Biochemist: The target is a helix-turn-helix transcriptional regulator from Clostridiaceae, and the binder is a nanobody. Residues are numbered sequentially along each chain as shown.

Target sequence: MQTDNKKIIGANIKKARKSKSMTQLEVAEKINISRNYLSDLENGRYAPSSEKLLLLAKCLELDVNKILKQIEM

Starting nanobody: EVQLVESGGGTVQPGGSLRLSCEVSGTGITILLRGWDRQAPGKQRELVATIFSGGSTVYADSVKGRFAISRDKDKNTVYLEMNNLKPEDTAVYYCDVLYRDRTRGPLKASWGQGTQVTVSS

This is the structural model for those sequences.
């Protein structure tokens, strides 16, 4: 069972955030979400909408194509 | 330019079913993913389901097992089949898309005007 595309997305968000040495709070404030919601995204409890994924990609230089490759493997 | 048109909303009794449709139109775009969000009065917009360009899906835990996202492979149409509807599913449902203009354009996101789903108790 390919059960956890939410965790794949979350891990990529977390890795990108850490590579830019940003706290969850800093990122959350920048894209206007709560820190708790960002934590939920990073831990794969929720998946981001297209809008939130776009904002995260811009904020963190997140590689959406890489995420899609990991999901579609 | 991308246009999204949602349809299929309505009023149903608890336990009922609805099928939402979304036509995504535009030329020269590369679609990375499509999905459905919803927003109930006084609440934040939340993800319901996503289908990625290769066909893999993601669901909110609150709808998993009750809702199914699918697409018409020959058309830019995405569907949300909603079964066993509950009053808490009452919301405006928006189709959204993450895409690029052509293959090298910046990432963009768009959503439609929404379609109302009401589950009356």
């Amino acid at each position: 069972m390919q059960t956890d595309n939410k965790k794949i997305i979350g891990a990529n968000i977390k890795k990108a955030r850490k590579s830019k040495s940003m706290t969850q709070l800093e990122v959350a404030e920048k894209i206007n979400i709560s820190r708790n919601y960002l934590s939920d995204l990073e831990n794969g409890r929720y998946a981001p909408s297209s809008e939130k994924l776009l904002l995260l990609a811009k904020c963190l230089e997140l590689d959406v194509n890489k995420i899609l490759k990991q999901i579609e493997m | 330019e991308v246009q999204l048109v949602e349809s299929g909303g309505g009023t149903v009794q608890p336990g009922g079913s609805l099928r939402l449709s979304c036509e995504v139109s535009g030329t020269g775009i590369t679609i990375l993913l499509r999905g459905w969000d919803r927003q109930a009065p006084g609440k934040q917009r939340e993800l319901v389901a996503t289908i990625f360009s290769g066909g893999s899906t993601v669901y909110a835990d609150s709808v998993k097992g009750r809702f199914a996202i699918s697409r018409d492979k020959d058309k830019n149409t995405v569907y949300l089949e909603m079964n066993n509807l509950k009053p808490e599913d009452t919301a405006v449902y928006y189709c959204d898309v993450l895409y690029r203009d052509r293959t090298r354009g910046p990432l963009k996101a768009s959503w439609g005007q929404g379609t109302q789903v009401t589950v009356s108790s």

Structural biologist: Everything we say about structure and binding here is computed by models, not measured at the bench.

Biochemist: Take S53R plus L98M first. S53 is in the nanobody's CDR2 and L98 in its CDR3. What do they do beforehand?

Structural biologist: S53 only grazes the target's L68 and E72, while L98 sits against two target helix leucines, L53 and L54. The double variant is predicted to bind more weakly, so the working design stays as it is. M98 keeps both leucines and adds S50, and R53 lies along L68. However, the binder's G54 and S56 both lose their hydrogen bonds to the target's E72. Those losses may explain the drop, though the two swaps can't be separated.

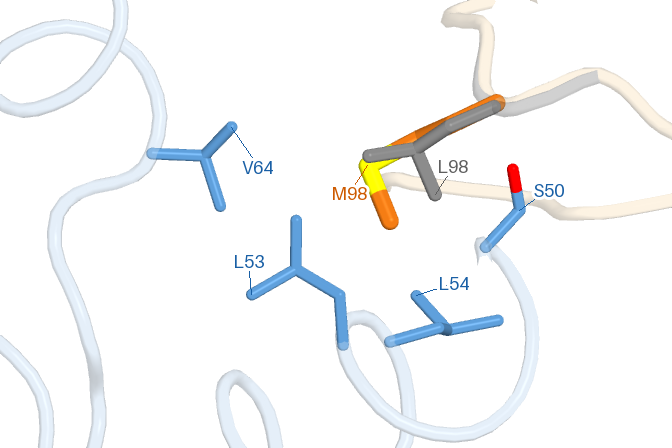
Close-up of L98M, with the old side chain in gray, the new one in orange and the target's S50, L53, L54 and V64 in blue. These views use one predicted model apiece and draw its polar contacts as dashes; the text follows the consensus of the predictions, so the two can differ.

Biochemist: Next is G54F, also in CDR2. Glycine has no side chain, so what is there to replace?

Structural biologist: A backbone contact: G54 hydrogen-bonds through its backbone to the target's E72. With phenylalanine there, the variant ranks worse and isn't kept. The hydrogen bond is gone, and the ring rests against E72 instead. A greasy ring is probably a poor partner for a charged acid.

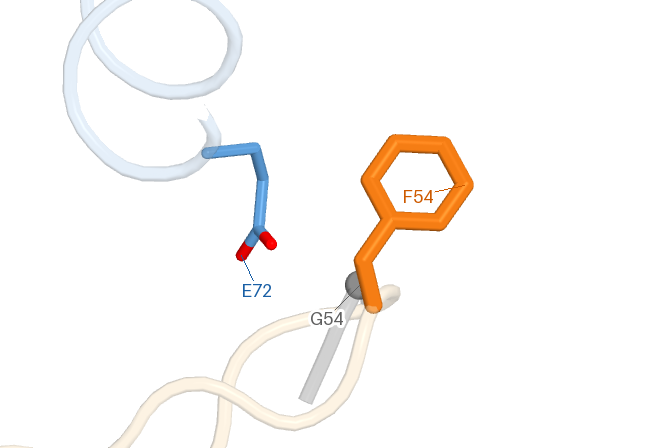
Close-up of G54F beside the target's E72.

Biochemist: What about L32A with S53G? That trims a CDR1 leucine and a CDR2 serine together.

Structural biologist: L32 covers V64 and L68, two greasy residues on the target's helices, and S53 has only its light contact with L68 and E72. Computed binding goes down, and the working design is unchanged. A32 hardly reaches L68 and loses V64, while G53 keeps just a trace of contact with E72. Elsewhere, the binder's L98 lets go of L53, L107 lets go of L54, and S56 loses its hydrogen bond to E72. The likeliest reason is that alanine is too small to fill leucine's place, although S53G may contribute.

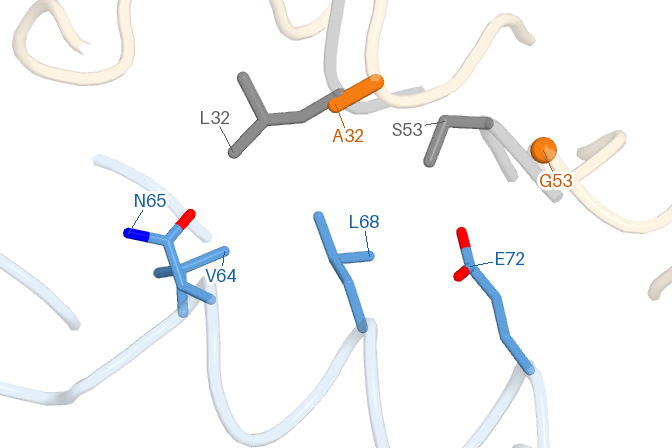
Close-up of L32A and S53G with the target's V64, N65, L68 and E72.

Biochemist: Now L107I plus K108F, neighbors in CDR3. One is a subtle change of shape, the other turns a charge into a ring.

Structural biologist: L107 nestles against the target's L54 and V64, and K108 just brushes L54. The pair comes out behind in the prediction, so neither swap is carried forward. I107 still meets L54 and V64, and F108 touches L54 no more firmly than the lysine did. The hydrogen bond to E72 passes from the binder's S56 to its S53. Nothing in those contacts really accounts for the weaker result.

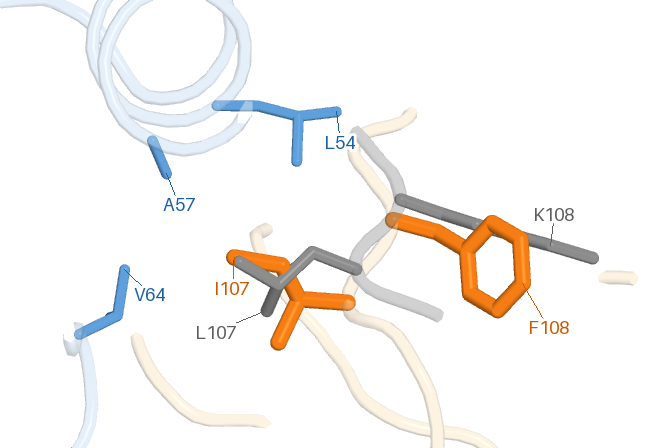
Close-up of L107I and K108F with the target's L54, A57 and V64.

Biochemist: V58H and Y59W come as a pair at the end of CDR2. What are they replacing?

Structural biologist: V58 lies against the target's N5 and K6, and Y59 makes only slight contact with K6. This variant is predicted to bind far more weakly, and the working design stands. H58 keeps K6, gives up N5 and picks up A47, while W59 has no lasting contact with the target. Next door, T57 loses its backbone hydrogen bond to N5. That loss suggests this stretch of CDR2 no longer sits properly, but the contacts don't say which swap is to blame.

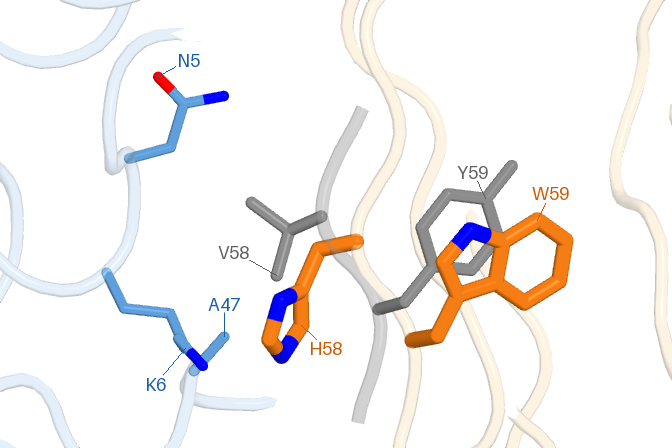
Close-up of V58H and Y59W with the target's N5, K6 and A47.

Biochemist: S53R returns, this time with G55R. That puts two positive charges into CDR2, near the target's E72.

Structural biologist: Before the change, both S53 and G55 touch E72 only lightly. The variant ranks about level with the working design, so it isn't adopted. R53 does form a salt bridge with E72, as opposite charges should, and the binder's Y59 gains a backbone hydrogen bond to K6. R55 finds no lasting partner, and S56 loses its hydrogen bond to E72. The likely reading is that the gains and the loss roughly cancel.

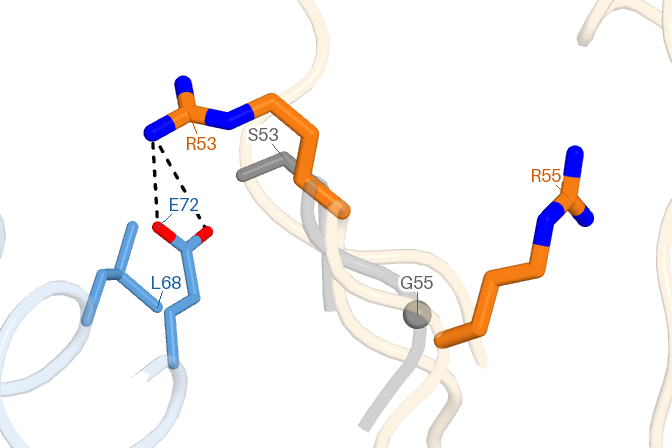
Close-up of S53R and G55R with the target's L68 and E72.

Biochemist: L98N is a single swap in CDR3, so it should be easier to read. Leucine and asparagine are similar in size, but asparagine is polar.

Structural biologist: L98 is the residue held against the target's L53 and L54. Computed binding goes down sharply with asparagine, and the leucine stays. The model can't place the variant reliably on the target, so there are no new contacts to describe. The probable cause is polarity: asparagine's amide is poorly suited to a spot between leucines.

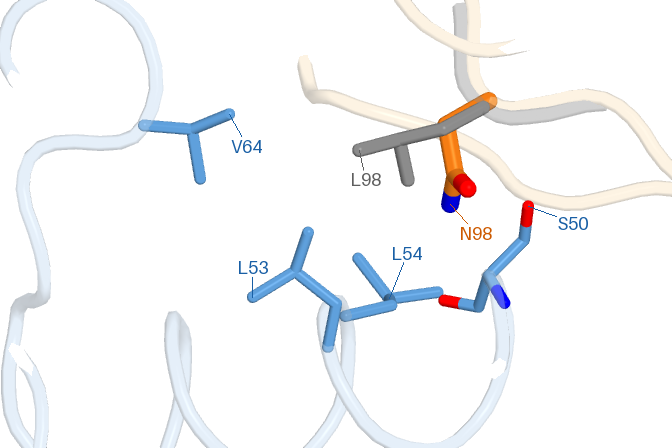
L98N laid onto the earlier design's pose, with the target's S50, L53, L54 and V64.

Biochemist: And L32I with S56L? The first keeps CDR1 greasy, and the second makes a CDR2 serine greasy.

Structural biologist: L32 rests on V64 and L68 of the target, and S56 hydrogen-bonds to E72. Together the swaps rank far worse, so the working design carries on without them. Again there is no dependable pose to inspect. S56L does remove a side chain able to hydrogen-bond near a charged residue, which may be part of the problem, but L32I can't be cleared.

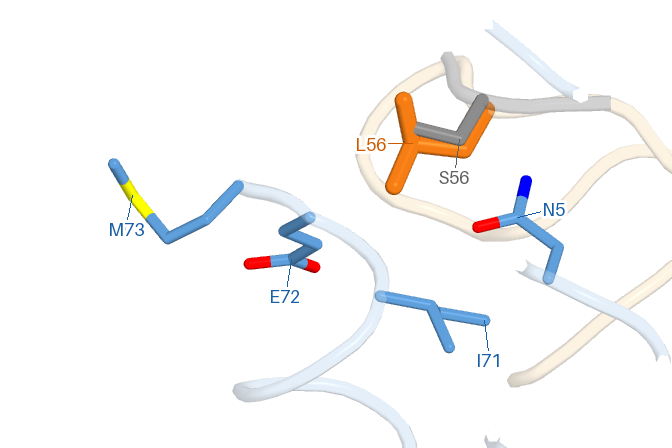
Close-up of S56L with the target's N5, I71, E72 and M73.

Biochemist: Consider F52Y plus A109V. The first adds a hydroxyl to a CDR2 ring, and the second adds a little bulk in CDR3.

Structural biologist: F52 sits on the target's L68 and I71, and A109 on S50 and L54. This variant is predicted to bind more tightly, so both swaps go into the working design. Y52 keeps L68 and I71 and also reaches I9, while V109 holds the same two residues as the alanine. Nearby, S56 now rests on I71 and V58 on A47. Fuller contact with greasy parts of the target is a reasonable explanation, but the credit can't be divided between the two swaps.

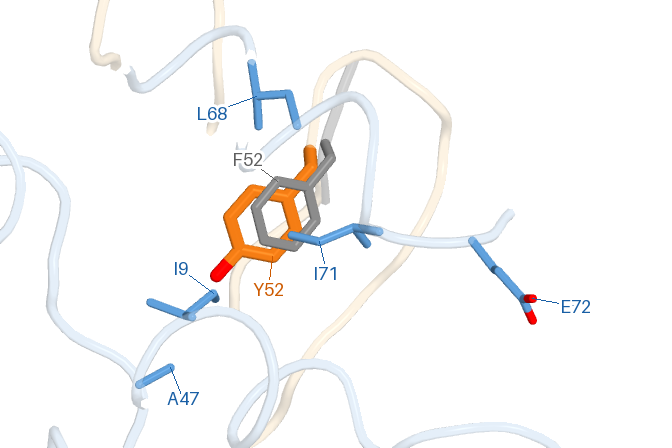
Close-up of F52Y with the target's I9, A47, L68, I71 and E72.

Biochemist: With Y52 and V109 in place, try Y59N, which removes an aromatic ring at the end of CDR2.

Structural biologist: Y59 has only a faint contact with the target's K6. The swap makes almost no difference to predicted binding, and the tyrosine is retained. N59 touches K6 just as faintly, though S56 loses its contact with I71. A residue that contributes so little contact probably has little to lose.

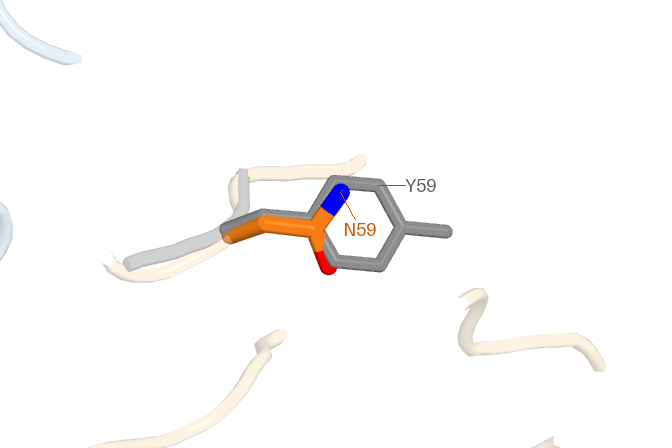
Close-up of Y59N, where no target residue is close enough to be drawn.

Biochemist: S56I comes with K108Y. Isoleucine might like the greasy I71, and tyrosine gives position 108 another ring.

Structural biologist: In the working design, S56 does lie on the target's I71, and K108 still only skims L54. Even so, the pair is predicted to bind far more weakly and is dropped. I56 ends up against N5, a polar residue, instead of I71, and Y108 skims L54 much as the lysine did. The binder's L32 also loses V64, and T57 loses its backbone hydrogen bond to N5. A bulky, greasy side chain at 56 seems to disturb its surroundings, though K108Y may share the blame.

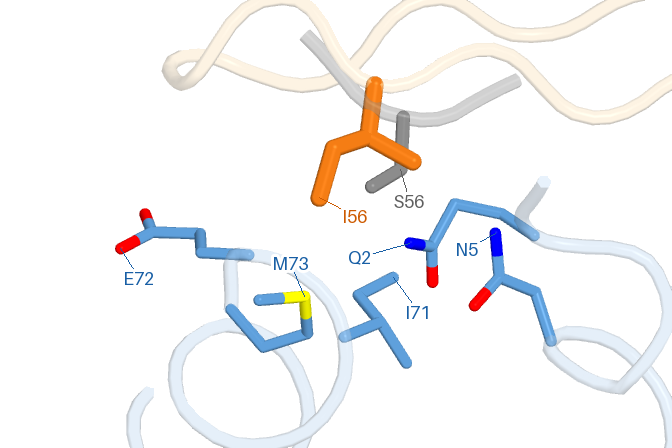
Close-up of S56I with the target's Q2, N5, I71, E72 and M73.

Biochemist: What happens with T57N and D96F, one in CDR2 and one in CDR3?

Structural biologist: T57 uses its backbone to hydrogen-bond with the target's N5, and D96 hydrogen-bonds to S50. The double variant comes out far behind in the prediction, so the working design keeps T57 and D96. N57 retains the backbone bond. F96 leans on S50 without hydrogen-bonding to it, and although the binder's D37 and W111 now bond to S50, L33 shifts from S50 to L68. Contacts from S56 to I71 and from V58 to A47 disappear too. Losing the polar side chain at 96 is the likelier culprit, but T57N was never tested alone.

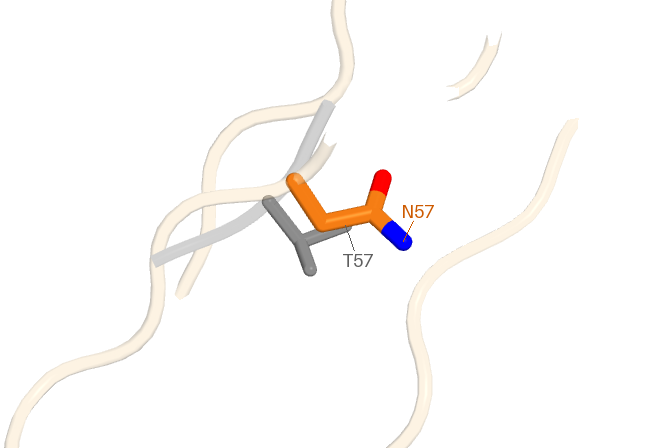
Close-up of T57N, where no target residue is close enough to be drawn.

Biochemist: G54E plus L107E puts two negative charges on the binder, one in CDR2 and one in CDR3.

Structural biologist: G54 has no lasting contact in the current working design, whereas L107 sits on the target's L54. Computed binding falls a long way, and both original residues stay. The model offers no trustworthy placement for this variant. A charge at 107 would face a greasy leucine, and one at 54 could lie near the target's own acid, E72. Either could hurt, and the result doesn't separate them.

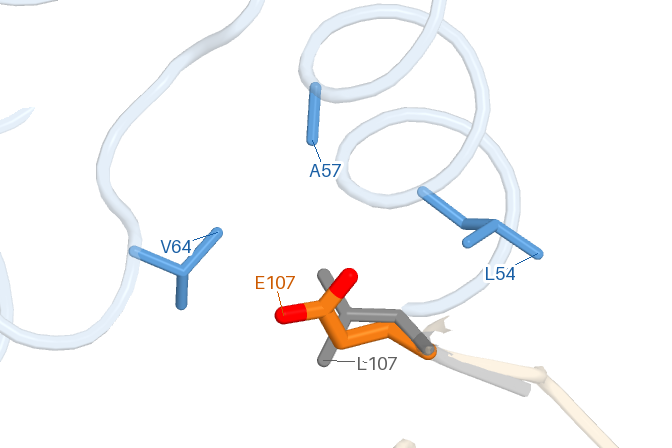
L107E laid onto the earlier design's pose, with the target's L54, A57 and V64.

Biochemist: G54L with L98D, then: a greasy residue into CDR2 and an acid into CDR3.

Structural biologist: G54 is again free of lasting contact, and L98 still covers L53 and L54 on the target. The variant ranks far worse and is set aside. Its pose is also too uncertain to read. Putting a charge against two leucines is the probable fault, in keeping with what the polar L98N did alone, but G54L may add to it.

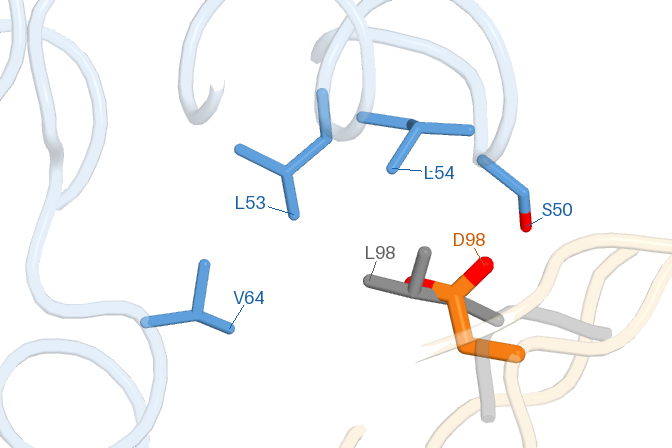
L98D laid onto the earlier design's pose, with the target's S50, L53, L54 and V64.

Biochemist: L32D changes CDR1 by itself. How does an acid do there?

Structural biologist: L32 is the leucine resting on the target's V64 and L68. With aspartate, the variant is predicted to bind more weakly, so L32 remains. D32 still touches L68 but loses V64, and S56 comes away from I71. A charged side chain is a poor match for that greasy pair.

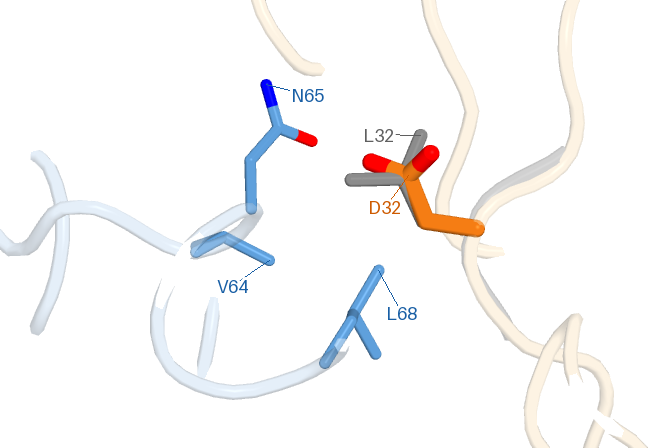
Close-up of L32D with the target's V64, N65 and L68.

Biochemist: Then L32N, which is polar but uncharged, and has the target's N65 nearby.

Structural biologist: The leucine being replaced is the same one, on V64 and L68. This swap ranks worse as well, and the working design doesn't change. N32 does hydrogen-bond to N65 and stays on L68, but it gives up V64. The new hydrogen bond apparently doesn't repay the lost greasy contact.

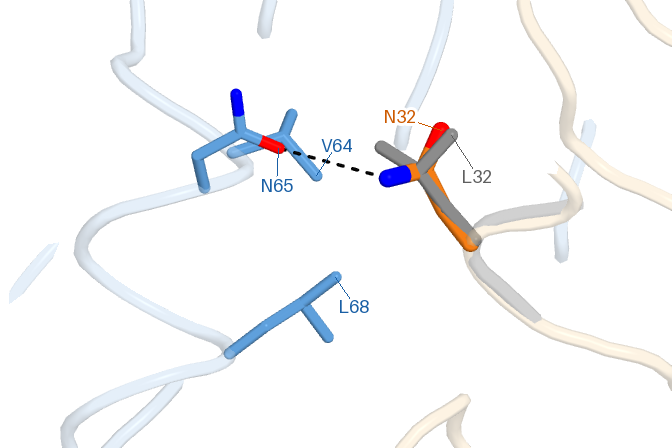
Close-up of L32N with the target's V64, N65 and L68.

Biochemist: R34W is another CDR1 swap, trading a positive charge for a large aromatic ring.

Structural biologist: R34 has no lasting contact with the target. Computed binding goes up, and W34 joins the working design. Yet the tryptophan doesn't make lasting contact either, so the interface doesn't explain the gain. An effect within the nanobody itself is possible, but nothing here shows it.

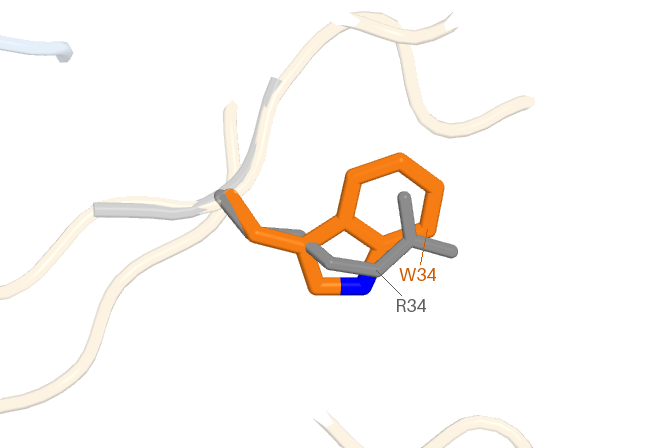
Close-up of R34W, where no target residue is close enough to be drawn.

Biochemist: So which design stands as the overall best?

Structural biologist: The one carrying R34W, F52Y and A109V, which is predicted to bind far more tightly than the starting nanobody.

Final nanobody: EVQLVESGGGTVQPGGSLRLSCEVSGTGITILLWGWDRQAPGKQRELVATIYSGGSTVYADSVKGRFAISRDKDKNTVYLEMNNLKPEDTAVYYCDVLYRDRTRGPLKVSWGQGTQVTVSS

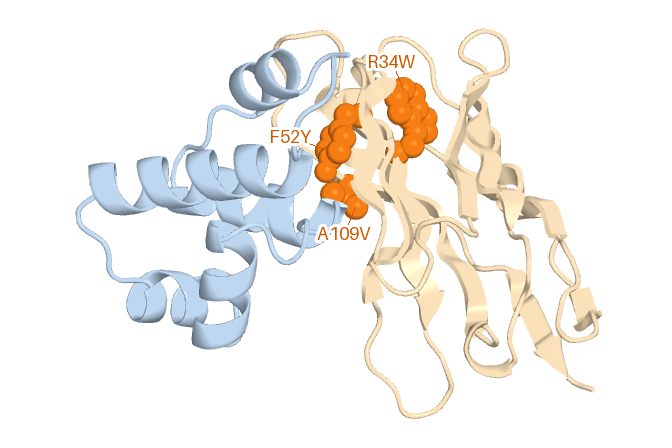
The whole final complex, with the target in pale blue, the binder in pale orange and the side chains that differ from the start as orange spheres.

Biochemist: What does this target want from a binder, then?

Structural biologist: The predictions favor greasy side chains over its greasy helix surface. Binder position 98 should stay leucine against the target's L53 and L54: asparagine alone is very costly, and aspartate and methionine both appear in weaker pairs. Position 32 also favors leucine, over V64 and L68. Aspartate and asparagine each do worse there alone, and alanine and isoleucine do worse in pairs. Leucine looks best at 107 too, though both of its replacements came with partners. At 52 and 109, tyrosine and valine are favored as a pair, across I9, L68 and I71 and against S50 and L54.

The polar spots need different treatment. Keep D96 for its hydrogen bond to S50, and a small, polar serine at 56, near I71 and E72; the evidence for both comes only from paired swaps. Avoid phenylalanine at 54, and be wary of leucine or glutamate there. An arginine at 53 can pair with E72, but shows no clear net benefit. Y59 appears tolerant of asparagine. Finally, W34 is worth keeping on its predicted gain, even though its contacts don't tell us why.